# Fitting a minibinder to the surface of a bacterial cupin

The surface that this binder covered on its target, a bacterial ChrR-like cupin domain-containing protein, was made mostly of loops. Valine, proline and methionine side chains formed a nonpolar stretch beside a tryptophan and two tyrosines, with several acidic residues nearby. Every structure and binding outcome described here was computed, and none was measured in an assay.

Target sequence: MTLAPERPDSTPMPTPVESPGAVHARFGTTFADGSELVHAGDVPWTPWGMPGTHFKLLHVDDDSSLMVFLLRVEPGTVAALHKHYGAAHAFTLQGWWGYDDRYVGEGEYIKEAGGITHMPVVSPEGTTMLAFGYGPIAGVDEDGTVLGVIDIDWMYEAAKANGAADHIRRTGAAAG

Starting sequence of the 68-residue minibinder: MSENPEKITEKQFNFLLREFEKHVKVWKEFGESKEALEMLIEGFKKFFPKDSKEEKEFQEKAQKIIKQ

Predicted structure:
């Protein structure tokens, strides 16, 4: 297969081709085989659960309760104490962040076990990460009392209200 | 998720101070500046009622911790 170069001195990314059966949205494409491409650069940042935090929703899977998003945290932000009900995975794109005895720098990956409660801090330059969350995230107090919940519905409605969810497909009753 | 609470208990205060101290130890091992540590103080202060006695007490104790 020959790539169609438009940039000298390198092997370019393939030139986009018309794709029969594709469904194009403002920020991405769903292809006939069910694959999805999101142009994250075009997605607006949406305020997340606290000042100084923003997200870009990339994908949701209602059946597995999966939410995939970019998270950006501004310098000086301390994440409120929260619990992950399912596992969460993160890959640090810029800066570093951490909690307790574990800190995650650029190019590093962490799986946070389901059921953990933590209060991460971020580097003085802030941080950006790619995140995969299974199930809801609850803000809690030190006794474990639930103070608020972020789940797929919350993320989707927040992004939609900000004009940042055109590429997101919901299924079942959640699509209603 | 609300930011500044209306009140804070002694248990909550002690929890936040303990978390702060743990992070300061790591940040000092990373060689972070005093300015960076003061930024961390400001980040933690938003878990306290704004302009409260508890916020001021946290500020004072946190400053001592970063200066050690």
């Amino acid at each position: 297969m020959t790539l169609a170069p438009e940039r000298p001195d390198s092997t370019p990314m393939p030139t986009p081709v018309e794709s029969p059966g594709a469904v194009h949205a403002r920020f991405g494409t769903t292809f006939a085989d069910g694959s999805e491409l999101v142009h994250a650069g075009d997605v607006p940042w949406t305020p997340w659960g606290m000042p100084g935090t923003h997200f870009k929703l990339l994908h949701v899977d209602d059946d597995s309760s999966l939410m995939v998003f970019l998270l950006r945290v501004e310098p000086g932000t301390v994440a409120a104490l929260h619990k992950h009900y399912g596992a969460a995975h993160a890959f640090t794109l810029q800066g570093w962040w951490g909690y307790d005895d574990r800190y995650v720098g650029e190019g590093e990956y962490i799986k946070e076990a389901g059921g953990i409660t933590h209060m991460p801090v971020v580097s003085p330059e802030g941080t950006t990460m790619l995140a995969f969350g299974y199930g809801p995230i609850a803000g809690v107090d030190e006794d474990g009392t639930v103070l608020g919940v972020i789940d797929i519905d919350w993320m989707y409605e927040a992004a939609k209200a900000n004009g940042a969810a055109d590429h997101i497909r919901r299924t079942g009753a959640a699509a209603g | 998720m609300s930011e500044n609470p209306e009140k804070i208990t002694e248990k909550q205060f002690n929890f936040l101070l303990r978390e702060f101290e743990k992070h300061v130890k790591v940040w000092k091992e990373f060689g972070e500046s005093k300015e960076a540590l003061e930024m961390l103080i400001e980040g933690f202060k938003k878990f306290f009622p704004k302009d409260s006695k508890e916020e001021k007490e946290f500020q004072e104790k946190a400053q001592k911790i970063i200066k050690q």

Two binder helices supplied most of the contacts. On helix 1, K11, Q12 and F15 lay against the target's E142, while H23, V26, W27 and F30 gathered around its Y103. A loop carrying E32 led to helix 2, where F44 and F47 covered the target's V78 and M119.

Each candidate carried one replacement in the template, meaning the best design so far. Replacements always refer to binder residues.

## Helix 1 and the N-terminal loop

The prediction for H23M was that binding stayed about level. On helix 1, H23 had rested against the target's Y99 and V121, hydrogen bonding to Y103 and the backbone of M119. Methionine gave up those bonds and settled against V78, M119 and V121, while the salt bridge from binder K22 to target D100 disappeared. New nonpolar packing may have offset the lost polar contacts. The starting design remained the template.

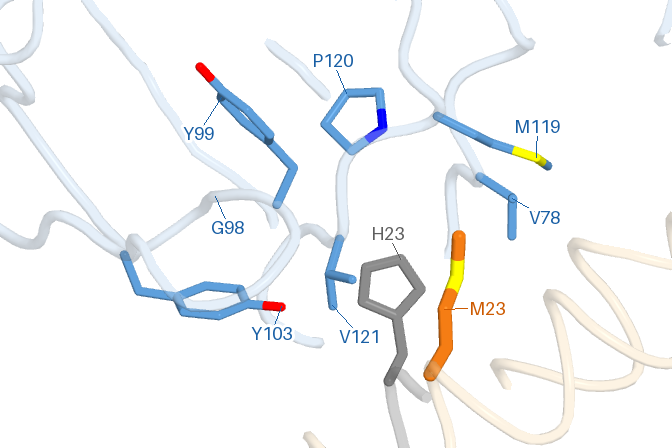
H23M near target Y99, Y103, M119 and V121, with the old side chain in gray, the new one in orange and target residues in blue. Only one of the repeated predictions is pictured each time, with dashes for its possible hydrogen bonds; the description keeps to bonds found in a majority of the models.

In the S2I variant, the predicted interaction with the target was greatly strengthened. Serine, in the N-terminal loop, had made no lasting contact, and isoleucine only grazed the target's L147. More changed around it: binder M1 formed a backbone-to-backbone hydrogen bond with V140 on a target strand and leaned on E142, which also gained a hydrogen bond from binder Q12. H23 lost its bond to the target's M119 backbone.

Isoleucine branches at its beta carbon and favors an extended backbone, so it may have helped the terminus line up with that strand. This candidate became the template.

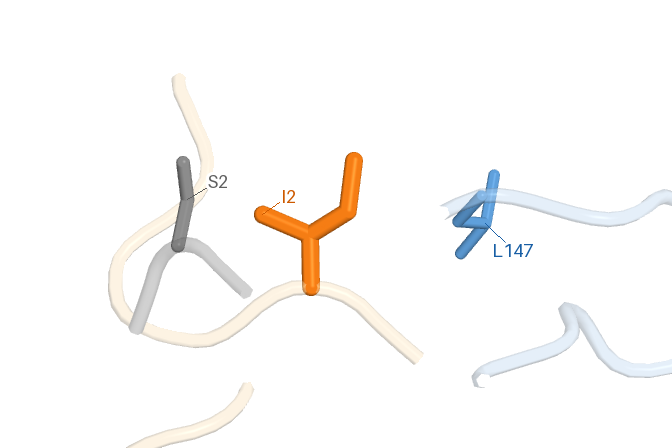
S2I beside target L147, with the old binder laid onto the new pose.

## Where the helices meet the target's V78, L81 and V121

Once G43Y was introduced, the modelled interaction weakened sharply. The glycine on helix 2 had been just within reach of the target's G76 and V78. Tyrosine pressed against G76, but binder Q12 lost its hydrogen bond to E142, and binder K22 its salt bridge to D100. A bulky ring in so close a gap may have shifted the whole binder. Glycine stayed.

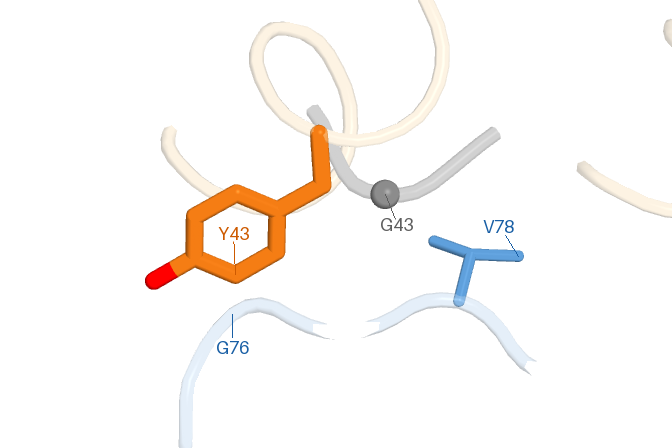
G43Y beside target G76 and V78.

H23L was predicted to disfavor complex formation by a wide margin. In the template, histidine touched the target's Y99, Y103 and V121 and hydrogen bonded to Y103. The leucine variant could not be placed reliably on the target, so its contacts were unknown. Leucine cannot make that hydrogen bond, but neither can methionine, which suggested that shape also mattered.

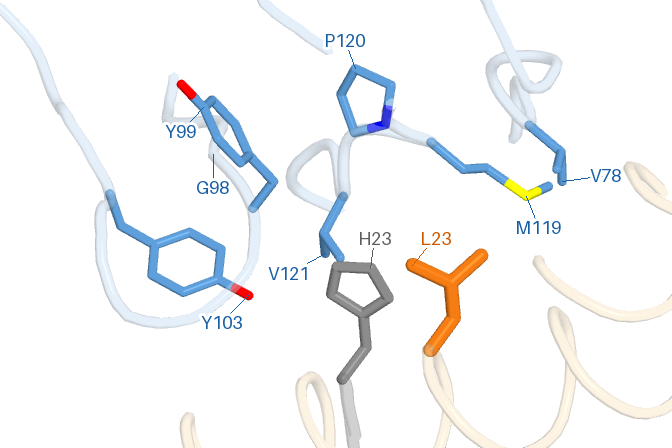
H23L with target V78, Y99, Y103, M119 and V121.

Assessed for binding, the F15Y variant was expected to hold the target about as strongly as the template did. F15, on helix 1, had lain against the target's L81. Tyrosine only brushed L81 and M119, and binder M1 slipped off E142. The added hydroxyl found no evident partner, and the replacement was not kept.

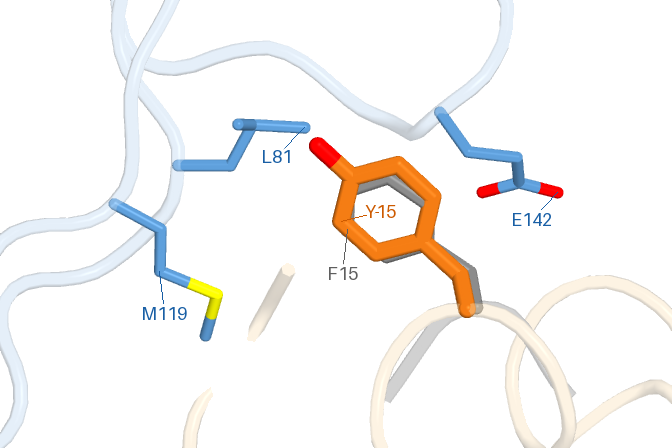
F15Y among target L81, M119 and E142.

For H23I, the call was a steep drop in predicted binding. As with leucine, no trustworthy bound arrangement emerged to compare with histidine's contacts around the target's Y103. Both branched side chains had fared badly, whereas methionine had been tolerated, albeit before S2I. Perhaps this site could accept a flat ring or a flexible chain more easily than a branched one.

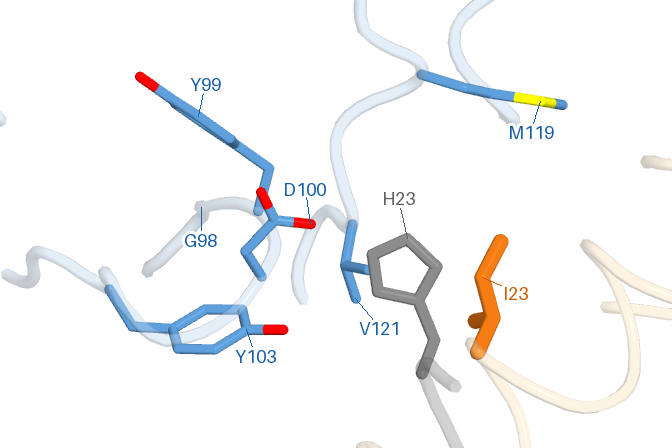
H23I with target Y99, D100, Y103, M119 and V121.

In the F44Q variant, the computed interaction was much weaker. F44 had extended from helix 2 onto the target's V78 and V121, and with glutamine the binder's position became uncertain. Valine side chains offer an amide nothing to hydrogen bond with, so the loss of hydrophobic packing was a plausible cause. The template still carried S2I alone.

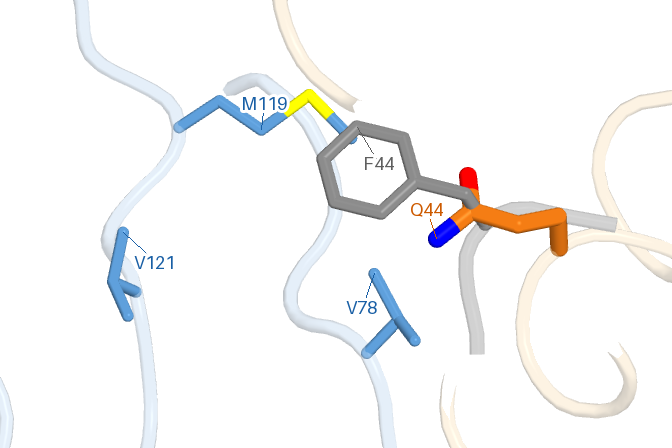
F44Q near target V78, M119 and V121.

## The target's L147 strand and the D100 loop

With I2V in place, the predicted interaction persisted essentially unaltered. Valine skimmed the target's L147 just as isoleucine had, and no other contacts changed. Both residues are beta-branched, which fitted the idea that position 2 acted through backbone shape more than through buried surface. The template kept isoleucine.

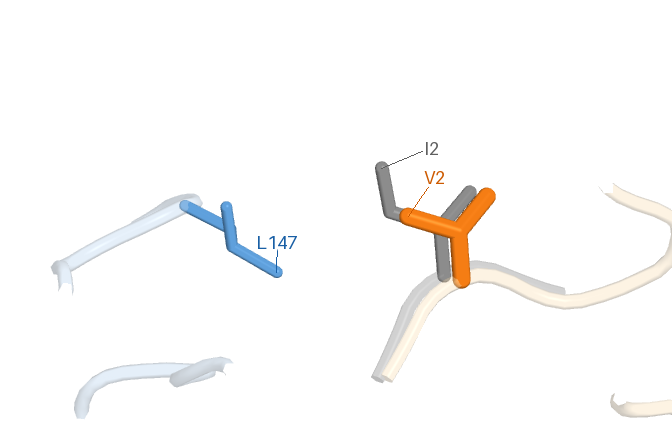
I2V next to target L147.

E19I strongly disfavored complex formation in the prediction. The glutamate on helix 1 had sat near the target's D100, another negative charge. Isoleucine removed that pairing and reached M119, and binder V26 and W27 picked up contacts as well. At the other end of the interface, however, binder M1 let go of the target's V140 and E142, and Q12 lost its hydrogen bond to E142. These were the contacts that had arrived with S2I, and their loss may have outweighed the local gains.

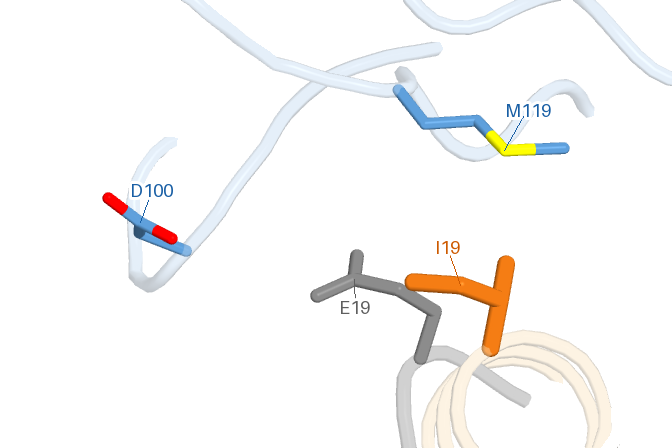
E19I with target D100 and M119.

## Around the target's W96

When E32K was assessed, it was predicted to bind less strongly than the template. From the loop between the helices, E32 had rested on the target's W96 and P124. Lysine kept only W96, while binder F30 came away from W96 and Y103, and binder W27 from V122. The replacement seemed to unsettle the neighboring aromatic side chains.

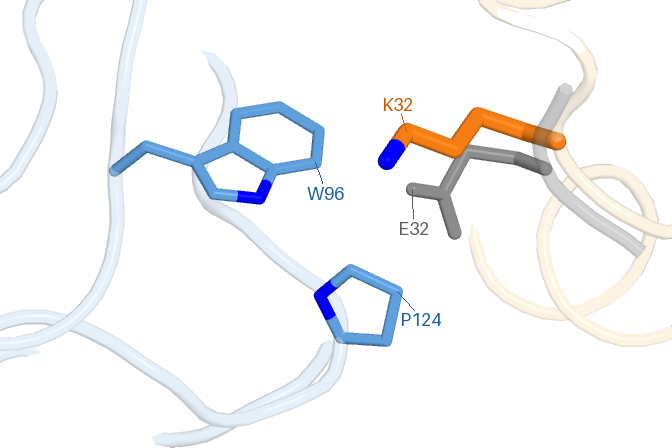
E32K beside target W96 and P124.

The forecast for E32G was that binding went down. Glycine held neither W96 nor P124 on the target, and again the effect spread: binder W27 lost Y103 and V122, and binder F30 lost W96. Together, the two replacements suggested that glutamate helped seat the end of helix 1, so E32 stayed.

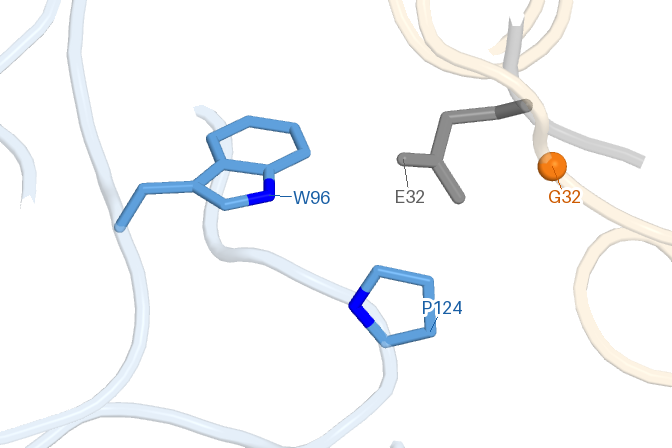
E32G beside target W96 and P124.

In the F30Y variant, the modelled interaction with the target was weakened. Phenylalanine, late in helix 1, had lain across the target's W96 and Y103, but tyrosine found no stable contact. Binder H23 regained its hydrogen bond to the M119 backbone, apparently without making up the difference. The extra hydroxyl may have been too long or too polar to fit against those rings.

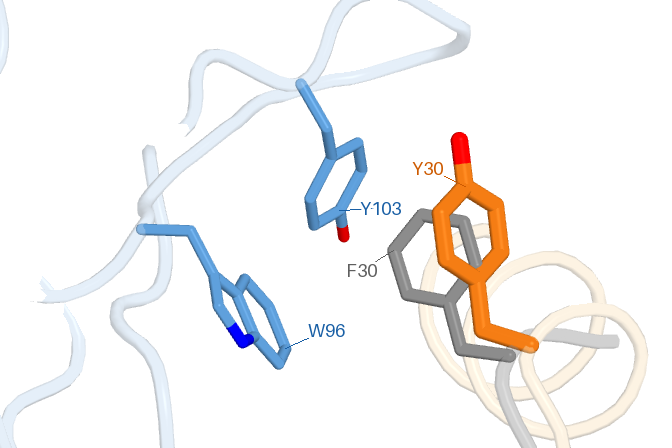
F30Y with target W96 and Y103.

Once W27V was introduced, the predicted interaction weakened. The tryptophan on helix 1 had spanned the target's W96, Y103 and the loop from V121 to P124, with a hydrogen bond to Y103. Valine scarcely reached V121. Contacts shifted along the helix, including a new hydrogen bond from binder H23 to the target's P120 backbone, but so small a side chain probably left too much surface uncovered.

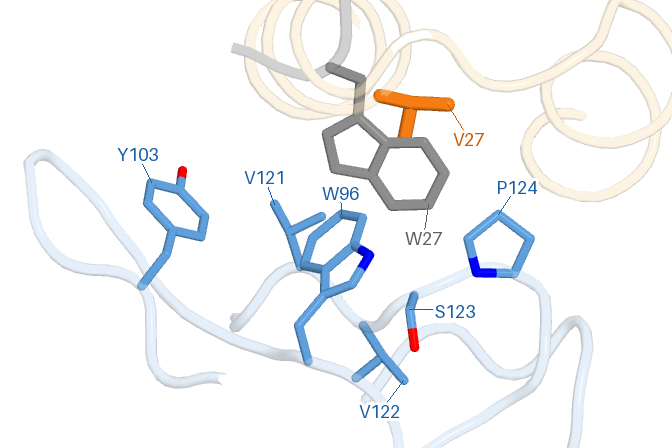
W27V with target W96, Y103 and V121 through P124.

F30I likely left complex formation about where it was, according to the prediction. Isoleucine gave up phenylalanine's contact with the target's Y103 but stayed on W96. Set beside F30Y, this suggested that nonpolar contact with W96 mattered more than having an aromatic ring. With no clear gain, the template kept F30.

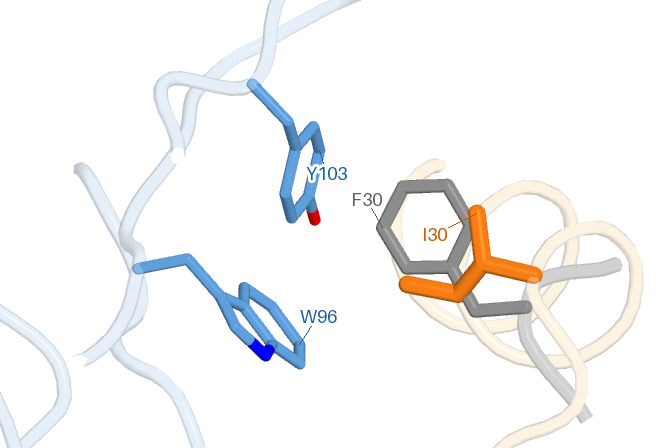
F30I with target W96 and Y103.

## The target's P51, L81 and E142

Judged on binding, the E3F variant was expected to hold the target less tightly than the template did. E3, in the N-terminal loop, had leaned on the target's P51. Aromatic rings often pair well with proline, yet this one found no consistent partner. Binder M1 also lost V140 and E142, and Q12 lost its hydrogen bond to E142. As with E19I, release of the terminus may have been the cost.

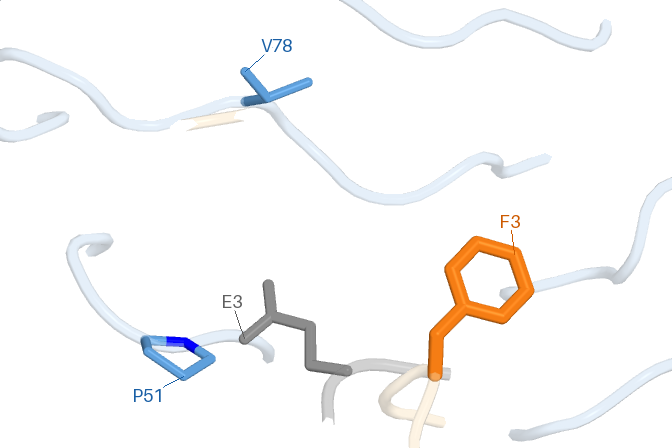
E3F near target P51 and V78.

The call on F15H was lower predicted binding. Phenylalanine's contact with the target's L81 gave way to a histidine contact with E142, and nothing else changed. The smaller, more polar ring was presumably a poorer match for leucine, which the tolerated tyrosine had at least brushed. S2I remained the only replacement carried forward.

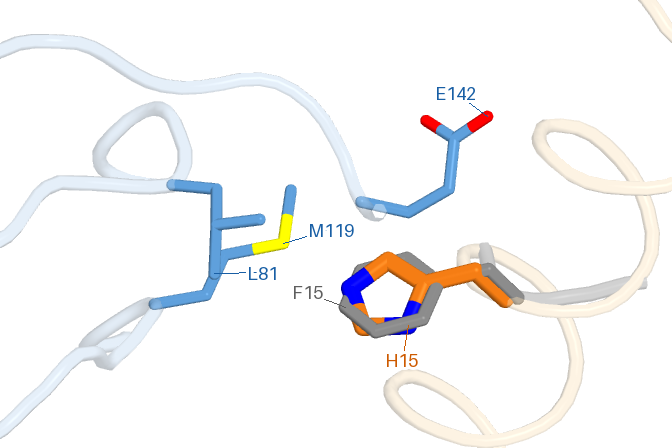
F15H among target L81, M119 and E142.

## The target's V121 loop and V140 strand

In the W27F variant, the predicted interaction was strengthened. Phenylalanine kept tryptophan's contacts with the target's W96, V121 and P124, while giving up V122, S123 and Y103, hydrogen bond included. Nearby, binder H23 bonded to the P120 backbone, V26 reached W96, and E19 moved away from D100 and onto M119. Binder L16 left M119, and Q12 lost its hydrogen bond to E142.

A smaller residue may have let helix 1 settle differently. Valine had produced some of the same shifts, but unlike phenylalanine it had failed to cover W96 and P124. W27F joined S2I in the template.

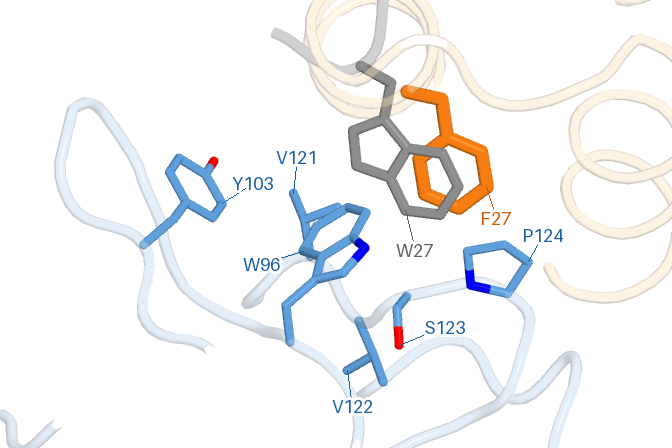
W27F with target W96, Y103 and V121 through P124.

After M1L was introduced, the computed interaction remained much the same. Leucine preserved the backbone hydrogen bond to the target's V140, which requires no particular side chain, and added contacts with L81 and M119. The contacts did not explain why this extra packing brought no clear benefit. Methionine was retained.

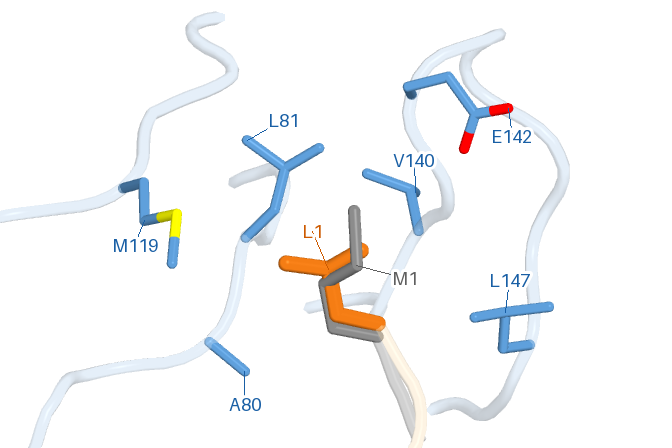
M1L near target L81, M119, V140 and E142.

## What this surface asked of a binder

The best design overall combined S2I and W27F. It was predicted to bind far better than the starting design, and its interface was modelled with confidence.

Final sequence: MIENPEKITEKQFNFLLREFEKHVKVFKEFGESKEALEMLIEGFKKFFPKDSKEEKEFQEKAQKIIKQ

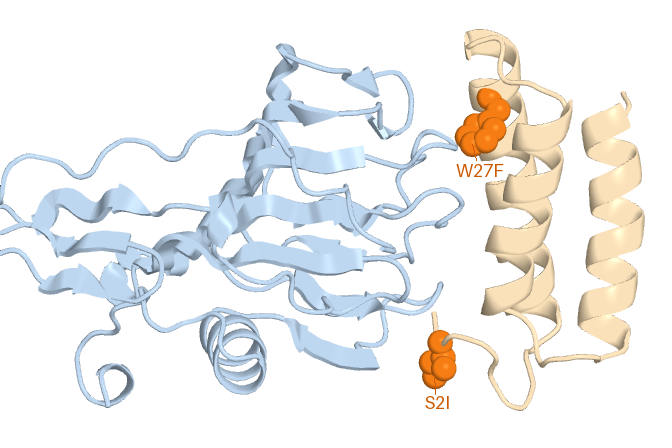
The whole final complex, with the target in pale blue, the binder in pale orange and the side chains changed by S2I and W27F as orange spheres.

The predictions favored nonpolar cover over the target's W96, V121 and P124. Phenylalanine did best at binder position 27, ahead of tryptophan, while valine appeared too small. Position 30 accepted phenylalanine or isoleucine against W96, but tyrosine was disfavored. Beside them, glutamate at 32 was preferred to lysine or glycine. Position 23 suited a hydrogen-bonding histidine and tolerated methionine in the starting design, whereas leucine and isoleucine were very costly.

Along helix 2, the predictions favored glycine over bulky tyrosine at 43, and phenylalanine over polar glutamine at 44, facing the target's V78. Near the target's L81, binder position 15 did better with phenylalanine or tyrosine than with histidine. The K11 salt bridge to target D143 and the packing of binder F47 were present in both the starting and final designs, though neither was tested.

At the N-terminus, the predictions favored isoleucine or valine at position 2, with the backbone of residue 1 bonded to the target's V140. The replacements to avoid included E3F and E19I, which both lost that bond. Adding a hydrophobic side chain, even one that removed an apparent charge repulsion, did not improve predicted binding when the terminus came loose with it.